# An antibody meets the kringle domain of hepatocyte growth factor

We start with an antibody Fv, modelled against a kringle domain of human hepatocyte growth factor.

Target: CIQGQGEGYRGTVNTIWNGIPCQRWDSQYPHEHDMTPENFKCKDLRENYCRNPDGSESPWCFTTDPNIRVGYCSQIPNC

Starting design: VH: QVQLVQSGAEVKKPGASVKVSCKASGYTFIGNNMHWVRQAPGQGLEWMGYILIDVDKTKYNEKFKGKATMTSDTSASTAYMELSSLRSDDTAVYYCARSYLWDYILDYWGQGTTVTVSS VL: DIVMTQSPSTLSASVGDRVTITCKASQSIYKDLAWYQQKPGKAPKLLISDASNLQSGVPSRFSGSGSGTEFTLTISSLQPDDFATYFCQQTRRTPITFGQGTKLEIK

Co-folded model of the target and the binder:
Amino acid sequence: CIQGQGEGYRGTVNTIWNGIPCQRWDSQYPHEHDMTPENFKCKDLRENYCRNPDGSESPWCFTTDPNIRVGYCSQIPNC
Amino acid sequence: QVQLVQSGAEVKKPGASVKVSCKASGYTFIGNNMHWVRQAPGQGLEWMGYILIDVDKTKYNEKFKGKATMTSDTSASTAYMELSSLRSDDTAVYYCARSYLWDYILDYWGQGTTVTVSS
Amino acid sequence: DIVMTQSPSTLSASVGDRVTITCKASQSIYKDLAWYQQKPGKAPKLLISDASNLQSGVPSRFSGSGSGTEFTLTISSLQPDDFATYFCQQTRRTPITFGQGTKLEIK
């Protein structure tokens, strides 16, 4: 579950709100980015799990749909 | 209000260097990226690179590697770009612009700093 | 590098006209495109992100469309404030690249 904006969320939800699977944080396909585990070592950017490494409104991820760069994982319940 | 305020215009001779500042306010400075974009007189826009402020890492357009050095001072919410070994074709307006960490969309821009290099 | 090509380079139009500016990418950028407006002596201003998402505060007469390699910016009813230079930008990958610009002039 999420407390606050979910900066501390470390669960394993790996889809955005509409069910599209998340891209892995260590992958550059389909979306190139710099939010990698190597660059942000203290943010637990493991696998393709939803995370809030930047203080956004909720956990999010890059998506596996090349037409949708990011999506919120708003289906994760509040605590 | 998100605001990016850049340092004033500079006139330099060839071979000199210049350091342009960009002071940010109205948002969390370290939670965003800062980009630098140049516009030569009468020309279009050219991306120079950005700094990932949170982790103090830079990514340069290959054209500007060795020419530009991008840094930041988080305690002052200020980004800097230094240009070295100035030549006349470095004459341009230099903009700072921010993006979120996850995209390359430049949603707020500084007012621009005119750098003129003349012999 | 992804080359962005705008057409036309200059466009003359009258208040009330519907105008369309085209931006073409050298390879697919899906929907990773932004549009900017720049007036003389001013910084660019973001109008549209993700090909079609209107930035807050931008008048609804502006719209964007397209995906893949071809994109359009449309102004449905041109106003005096809209005479400016317009740039597209691909937001897909670094190095970030812009179109060469389209100058929209009154005539």
């Amino acid at each position: 579950c999420i407390q606050g904006q979910g900066e501390g969320y470390r669960g394993t939800v790996n889809t955005i709100w509409n069910g599209i699977p998340c891209q892995r944080w260590d992958s550059q396909y389909p979306h190139e980015h710099d939010m990698t585990p190597e660059n942000f070592k203290c943010k637990d950017l493991r696998e393709n799990y939803c995370r809030n490494p930047d203080g956004s409104e909720s956990p999010w991820c890059f998506t596996t749909d090349p037409n949708i760069r990011v999506g919120y994982c708003s289906q994760i319940p509040n605590c | 209000q998100v605001q990016l305020v850049q340092s004033g215009a500079e006139v330099k001779k060839p071979g000199a260097s210049v350091k342009v500042s960009c002071k940010a306010s109205g948002y969390t400075f370290i939670g965003n990226n800062m980009h630098w974009v140049r516009q030569a007189p009468g020309q279009g826009l050219e991306w120079m690179g950005y700094i990932l402020i949170d982790v103090d890492k830079t990514k340069y357009n290959e054209k500007f590697k060795g020419k530009a050095t991008m840094t930041s001072d988080t305690s002052a919410s200020t980004a800097y770009m230094e240009l070295s070994s100035l030549r006349s074709d470095d004459t341009a307006v230099y903009y700072c612009a921010r993006s979120y960490l996850w995209d390359y969309i430049l949603d707020y821009w500084g007012q621009g700093t005119t750098v003129t290099v003349s012999s | 590098d992804i080359v962005m090509t705008q057409s036309p380079s200059t466009l003359s139009a009258s208040v009330g006209d519907r105008v369309t500016i085209t931006c073409k990418a050298s390879q697919s950028i899906y929907k990773d495109l932004a549009w900017y407006q720049q007036k003389p002596g001013k910084a660019p201003k973001l109008l549209i992100s993700d090909a079609s998402n209107l930035q807050s505060g931008v008048p609804s007469r502006f719209s964007g469309s397209g995906s893949g390699t071809e994109f359009t910016l449309t102004i449905s009813s041109l106003q005096p404030d809209d005479f400016a230079t317009y740039f597209c930008q691909q937001t897909r990958r670094t190095p970030i690249t812009f179109g060469q610009g389209t100058k929209l002039e009154i005539k």

H: and L: mark the antibody's heavy and light chains, each numbered sequentially; unprefixed residues are the target's. H:Trp102 lies against the strand residues Trp60, Phe62 and Val70. CDR-H2 covers Asp34, Asn39 and Phe40, while the light chain reaches Pro30, Glu32, Pro66 and Asn67.

All structures and binding effects here come from computation rather than measurement. Each trial mutates the best design so far, the template, and is compared with it.

## The Phe40 loop and the strand patch

Trial 1 makes H:L52Y and H:V55N. Both original residues touch Phe40, the leucine also Asp34. The predicted consequence is greatly weakened binding. No reliable pose emerges, so the contacts offer no explanation.

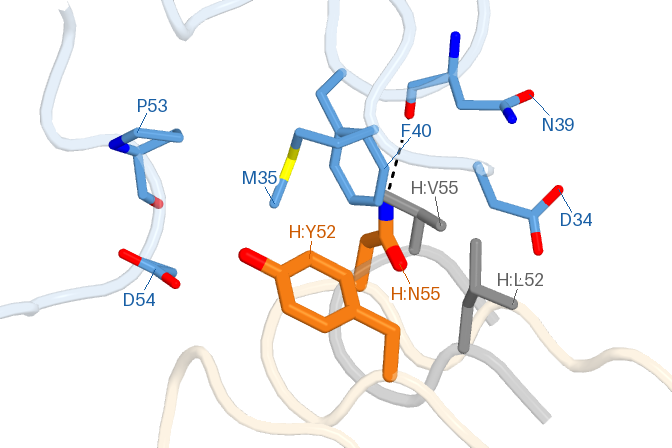
H:L52Y and H:V55N near Asp34 and Phe40, with old side chains gray, new ones orange and target residues blue. Dashes in these pictures mark polar contacts in a single prediction; some don't hold up in repeat predictions, and the text doesn't count them.

Trial 2 pairs H:W102V, on the strand patch, with L:R93N, replacing a salt bridge partner of Glu32. Little effect on affinity is expected. Valine keeps Trp60 and a backbone hydrogen bond to Arg69, while L:Asn93, H:Lys59 and H:Tyr104 engage Glu32, perhaps offsetting lost packing. The template stays.

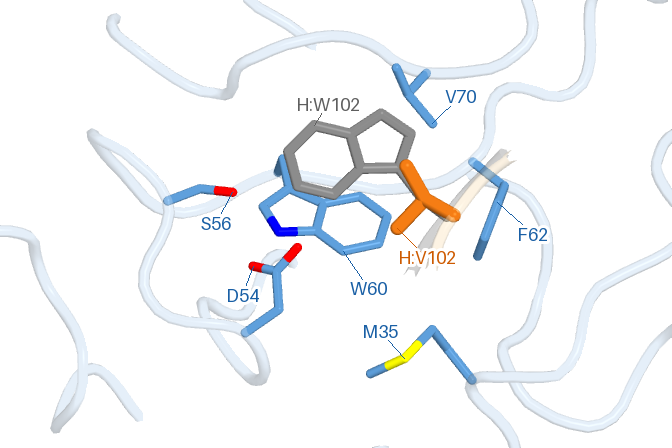
H:W102V beside Trp60, Phe62 and Val70.

Trial 3 combines H:Y104D and L:Y30W, whose tyrosines respectively hydrogen-bond to Asp34 and rest on Pro66 and Asn67. This variant shows sharply reduced predicted binding. Its pose is uncertain, though aspartate may be unwelcome near an acidic loop.

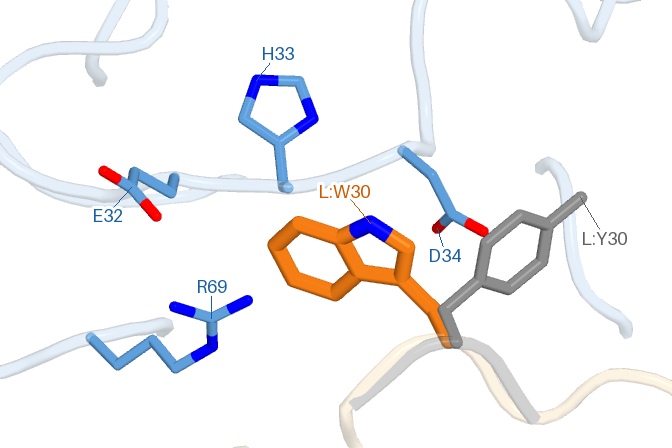
L:Y30W with Glu32, Asp34 and Arg69, the old binder overlaid on the new pose.

Trial 4 brings H:G31R, H:V55I and L:T94R. Only the valine has a steady partner, Phe40. The computed consequence is strengthened binding, and all three mutations enter the template. Isoleucine spans Asn39 and Phe40, H:Arg31 meets target Asp54, and L:Arg94 takes over H:Lys59's salt bridge to Asp34 while its backbone bonds to Glu32. Extra packing and complementary charge could both help.

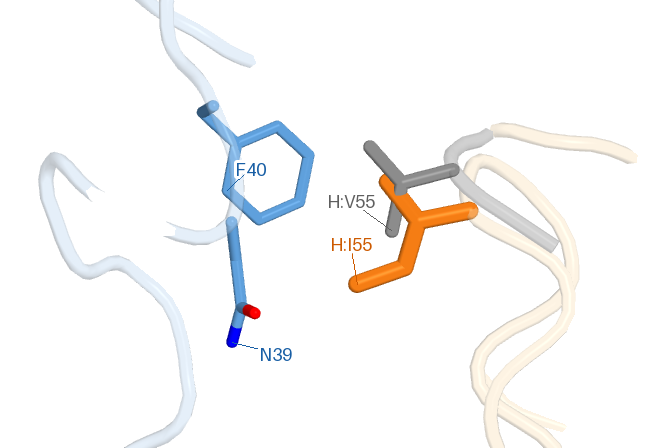
H:V55I beside Asn39 and Phe40.

Trial 5 withdraws those arginines from their acidic partners with H:R31G and L:R94T, and adds H:L101M, where leucine touches Met35. We expect essentially no effect on affinity, and keep the template. Methionine additionally reaches Phe40 and Asp54, so either it compensates or the arginines contribute little.

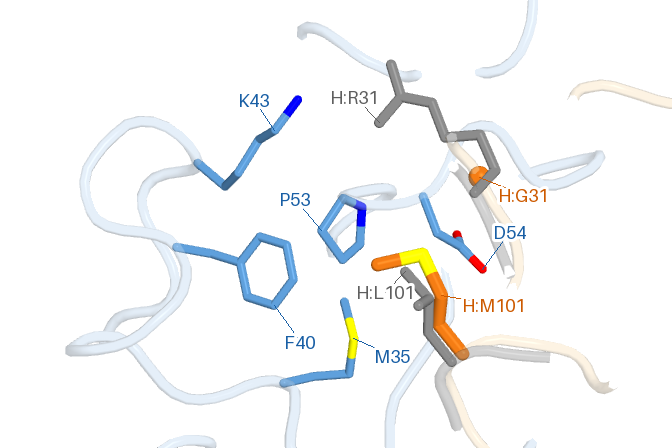
H:L101M and H:R31G around Met35, Phe40 and Asp54.

Trial 6 tries H:I55Q at Asn39 and Phe40, H:W102Y on the strands, and L:R94H at Glu32 and Asp34. The variant shows reduced binding in the model. Glutamine bonds to Asn39's backbone but leaves Phe40, tyrosine keeps the strands but not Asp54, and histidine loses the salt bridge. Uncovering Phe40 is one plausible cost.

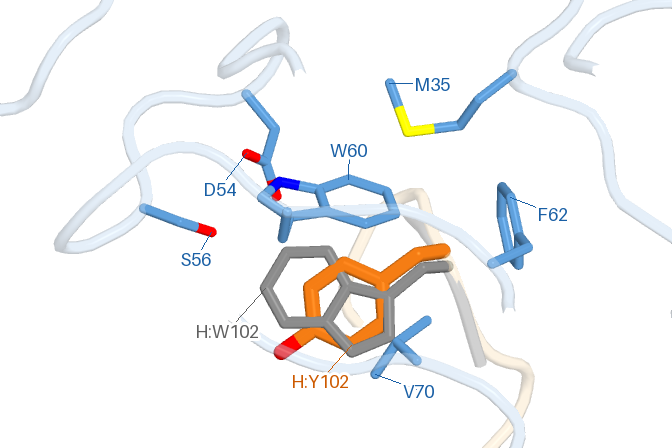
H:W102Y against Trp60, Phe62 and Val70.

Trial 7 makes H:W102F on the strands, H:Y104N where tyrosine grazes Glu32 and Arg69, and L:R92V where arginine bonds to Pro30's backbone. The predicted consequence is much weaker binding. Without a trustworthy pose, we cannot apportion blame.

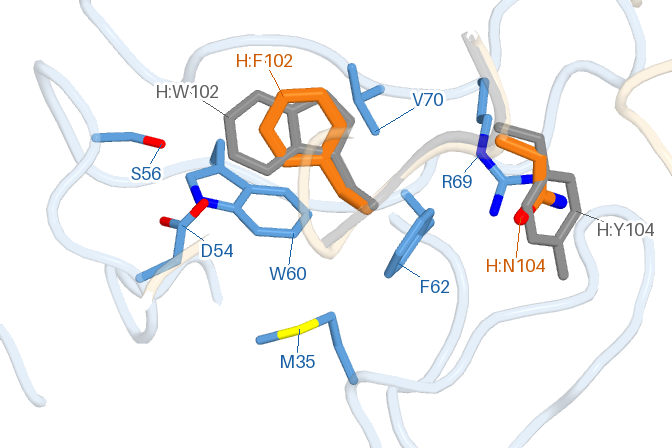
H:W102F and H:Y104N near Trp60, Phe62 and Arg69.

Trial 8 combines H:R31G, H:W102R and L:R94S, changing residues that meet Asp54, the strands and Asp34, respectively. The expected effect on affinity is strongly detrimental. The antibody sits differently, with H:Arg102 pairing with Asp54 and leaving Phe62. Charge probably suits this hydrophobic patch poorly.

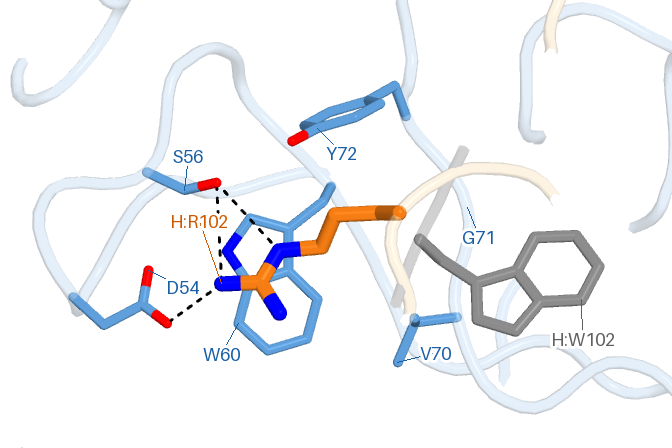
H:W102R near Asp54, Ser56 and Trp60, the old binder overlaid on the new pose.

## Around Met35 and its neighbours

Trial 9 makes H:L52I and H:L101I, whose leucines touch Asp34 and Met35, respectively. This variant shows improved predicted binding and becomes the template. H:Ile52 keeps Asp34, H:Ile101 adds Phe40 and Asp54, and H:Arg31 and H:Tyr104 gain hydrogen bonds. Branching nearer the backbone may fit these surroundings better, at either position.

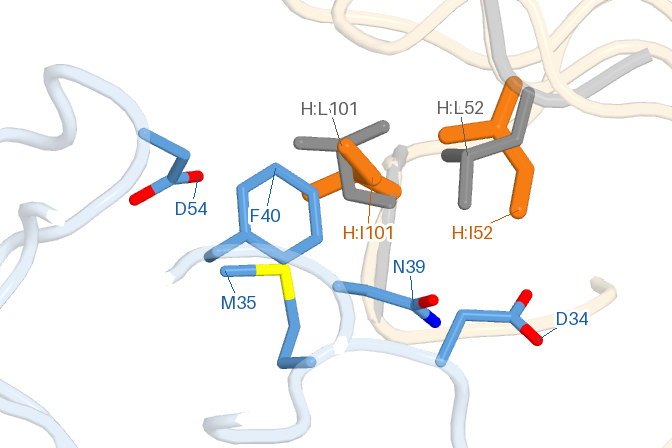
H:L101I and H:L52I around Asp34, Met35 and Phe40.

Trial 10 introduces H:I55N at Asn39 and Phe40, H:Y104K at the hydrogen bond to Glu32, and L:K31Q at Asn67. The modelled consequence is severely weakened binding. Asparagine retains both partners and glutamine only brushes Asn67, while H:Lys104 lands near Arg69, suggesting repulsion between positive charges.

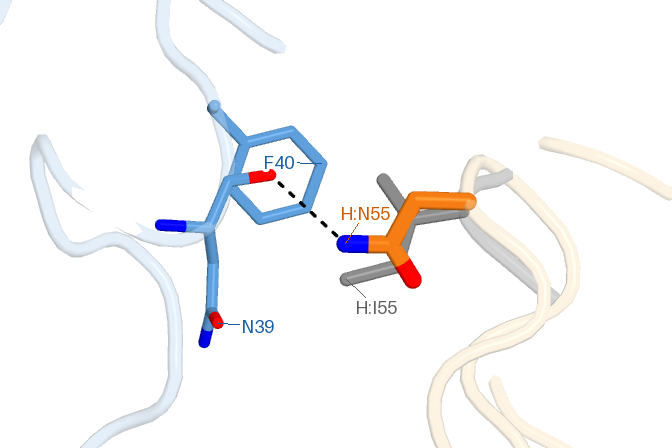
H:I55N beside Asn39 and Phe40.

Trial 11 changes three neighbours: H:Y100K, H:I101M and H:W102Y. The original tyrosine has no steady contact, isoleucine touches Met35, Phe40 and Asp54, and tryptophan covers the strands, Asp54 and Ser56. The predicted effect on affinity is beneficial, so all three carry forward. Lysine finds no lasting partner, methionine keeps Met35 and Phe40, and tyrosine keeps the strands and the backbone bond to Arg69. Contacts shrink, so they do not readily explain the gain.

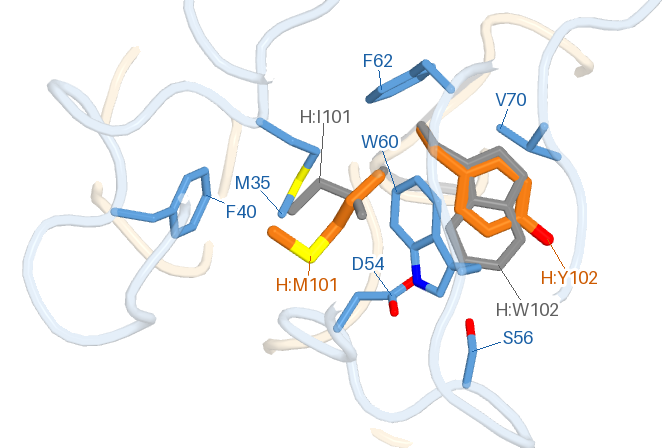
H:W102Y and H:I101M near Met35, Phe40 and Trp60.

Trial 12 makes H:I55S, H:K57H and H:Y104T. Isoleucine covers Asn39 and Phe40, lysine bonds to Asn39, and tyrosine to Glu32. The variant shows far poorer computed binding. Serine keeps only Phe40, histidine touches Asn39 without bonding, and threonine has no stable contact. The shorter side chains may lack the necessary reach.

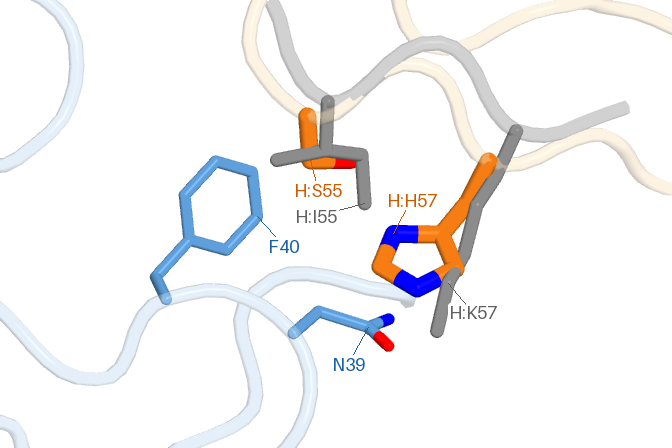
H:I55S and H:K57H beside Asn39 and Phe40.

Trial 13 pairs H:I53P, at a position without steady contact, with H:M101I, at Met35 and Phe40. The predicted consequence is weakened binding. Isoleucine adds Asp54 and proline finds no partner, so contacts leave this unexplained; proline might strain CDR-H2.

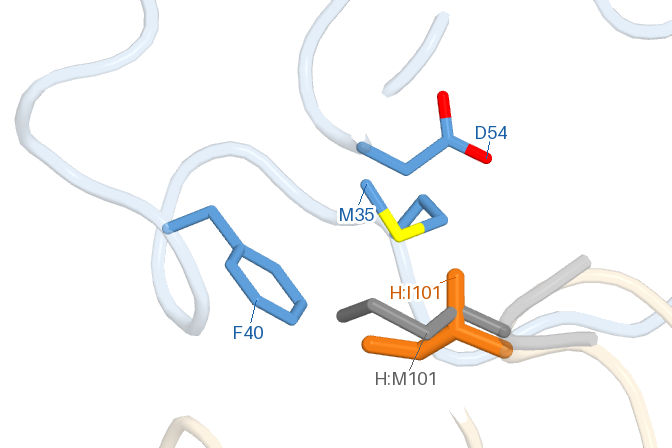
H:M101I among Met35, Phe40 and Asp54.

## The acidic loops and the adjoining strands

Trial 14 brings H:D103S and L:K31R, where the old residues skim Arg69 and Asn67, plus L:R94T at the Asp34 salt bridge. No appreciable effect on affinity is expected, and the template stands. L:Arg31 bonds to Asn67's backbone, threonine bonds to Glu32, and H:Lys59 picks up Asp34, apparently a fair exchange.

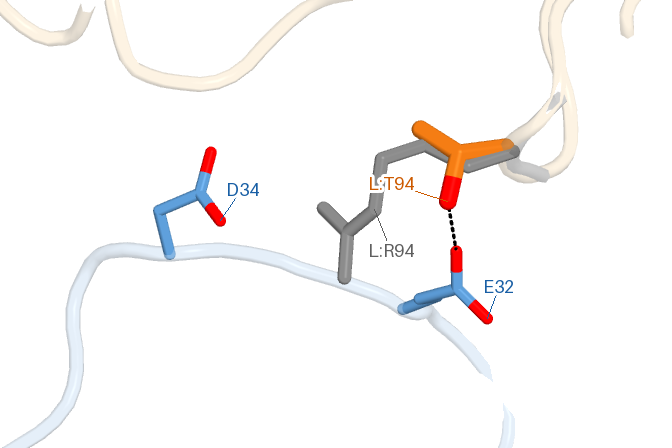
L:R94T beside Glu32 and Asp34.

Trial 15 combines H:D54L at Phe40, H:M101L at Met35 and Phe40, and L:R93S, where arginine grazes Glu32. This variant shows greatly reduced predicted binding. H:Leu54 keeps Phe40, H:Leu101 loses it, and H:Tyr104 releases Glu32. Since earlier templates tolerate H:Leu101, losing H:Asp54 may matter, although nothing isolates it.

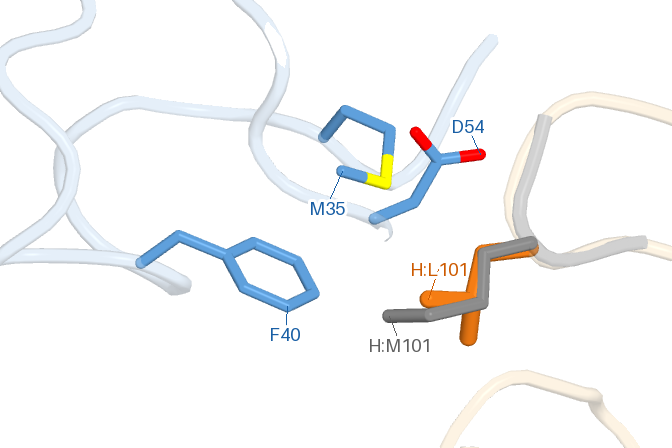
H:M101L near Met35, Phe40 and Asp54.

Trial 16 makes H:R31E at Glu7 and Asp54, H:Y102D on the strands, and L:R94H at Glu32 and Asp34. The computed consequence is much weaker binding. Both arginine salt bridges vanish, and H:Asp102, still on the strands, sits close to target Asp54. Adding acids to an acidic surface is the likely problem.

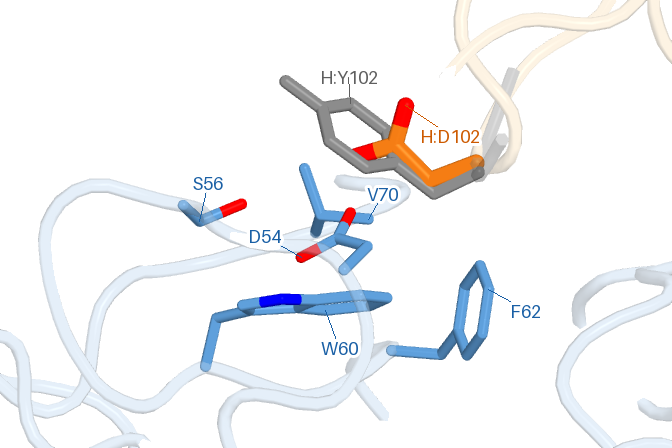
H:Y102D near Asp54, Trp60 and Phe62.

Trial 17 tries H:K57L at the Asn39 hydrogen bond, L:K31R at the edge of Asn67, and L:R94T at the Asp34 salt bridge. The expected effect on affinity is negligible, leaving the template unchanged. Leucine scarcely reaches Asn39, arginine rests on Asn67, and threonine disengages. Salt bridges from H:Lys59 to Asp34 and L:Arg93 to Glu32 may compensate.

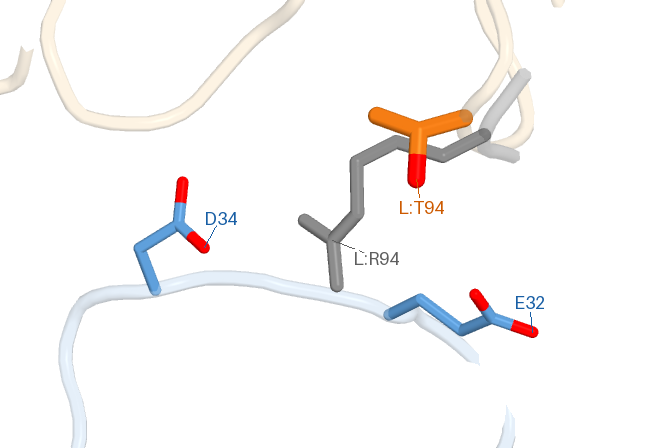
L:R94T with Glu32 and Asp34.

Trial 18 restores two starting residues, with H:I55V at Asn39 and Phe40 and H:Y102W on the strands. The variant shows reduced modelled binding. Tryptophan adds Ser56 and Tyr72, while valine loses Asn39. That loss may matter, or the larger ring may fit this loop less comfortably.

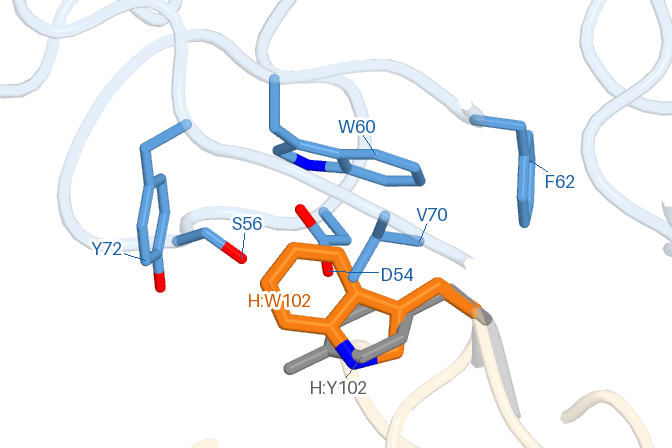
H:Y102W among Ser56, Trp60, Phe62 and Tyr72.

## The whole interface

The best design comes from trial 11 and carries H:G31R, H:L52I, H:V55I, H:Y100K, H:L101M, H:W102Y and L:T94R. It is predicted to bind far better than the start, with a confidently modelled interface.

Final design: VH: QVQLVQSGAEVKKPGASVKVSCKASGYTFIRNNMHWVRQAPGQGLEWMGYIIIDIDKTKYNEKFKGKATMTSDTSASTAYMELSSLRSDDTAVYYCARSKMYDYILDYWGQGTTVTVSS VL: DIVMTQSPSTLSASVGDRVTITCKASQSIYKDLAWYQQKPGKAPKLLISDASNLQSGVPSRFSGSGSGTEFTLTISSLQPDDFATYFCQQTRRRPITFGQGTKLEIK

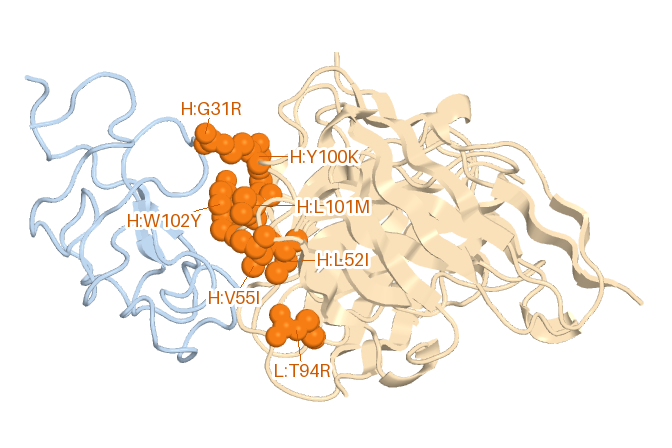
The final complex, target pale blue and binder pale orange, with side chains that differ from the start as orange spheres.

So what does this target want? Mutations always come in groups here, so each preference is an inference. The predictions favor an uncharged residue at H:102 over Trp60, Phe62 and Val70, with tyrosine in the best design and valine tolerated in one combination. They favor hydrophobic cover for Met35 and Phe40, from methionine or isoleucine at H:101 and isoleucine at H:55, with H:Ile52 alongside. They also favor keeping H:Tyr104, since every variant replacing it fares far worse.

Around Glu32 and Asp34, positive partners appear welcome but interchangeable, whether L:Arg94, L:Arg93 or H:Lys59. The predictions argue against either charge at H:102, polar replacements at H:55, added acids facing target Asp54 and, more tentatively, proline at H:53.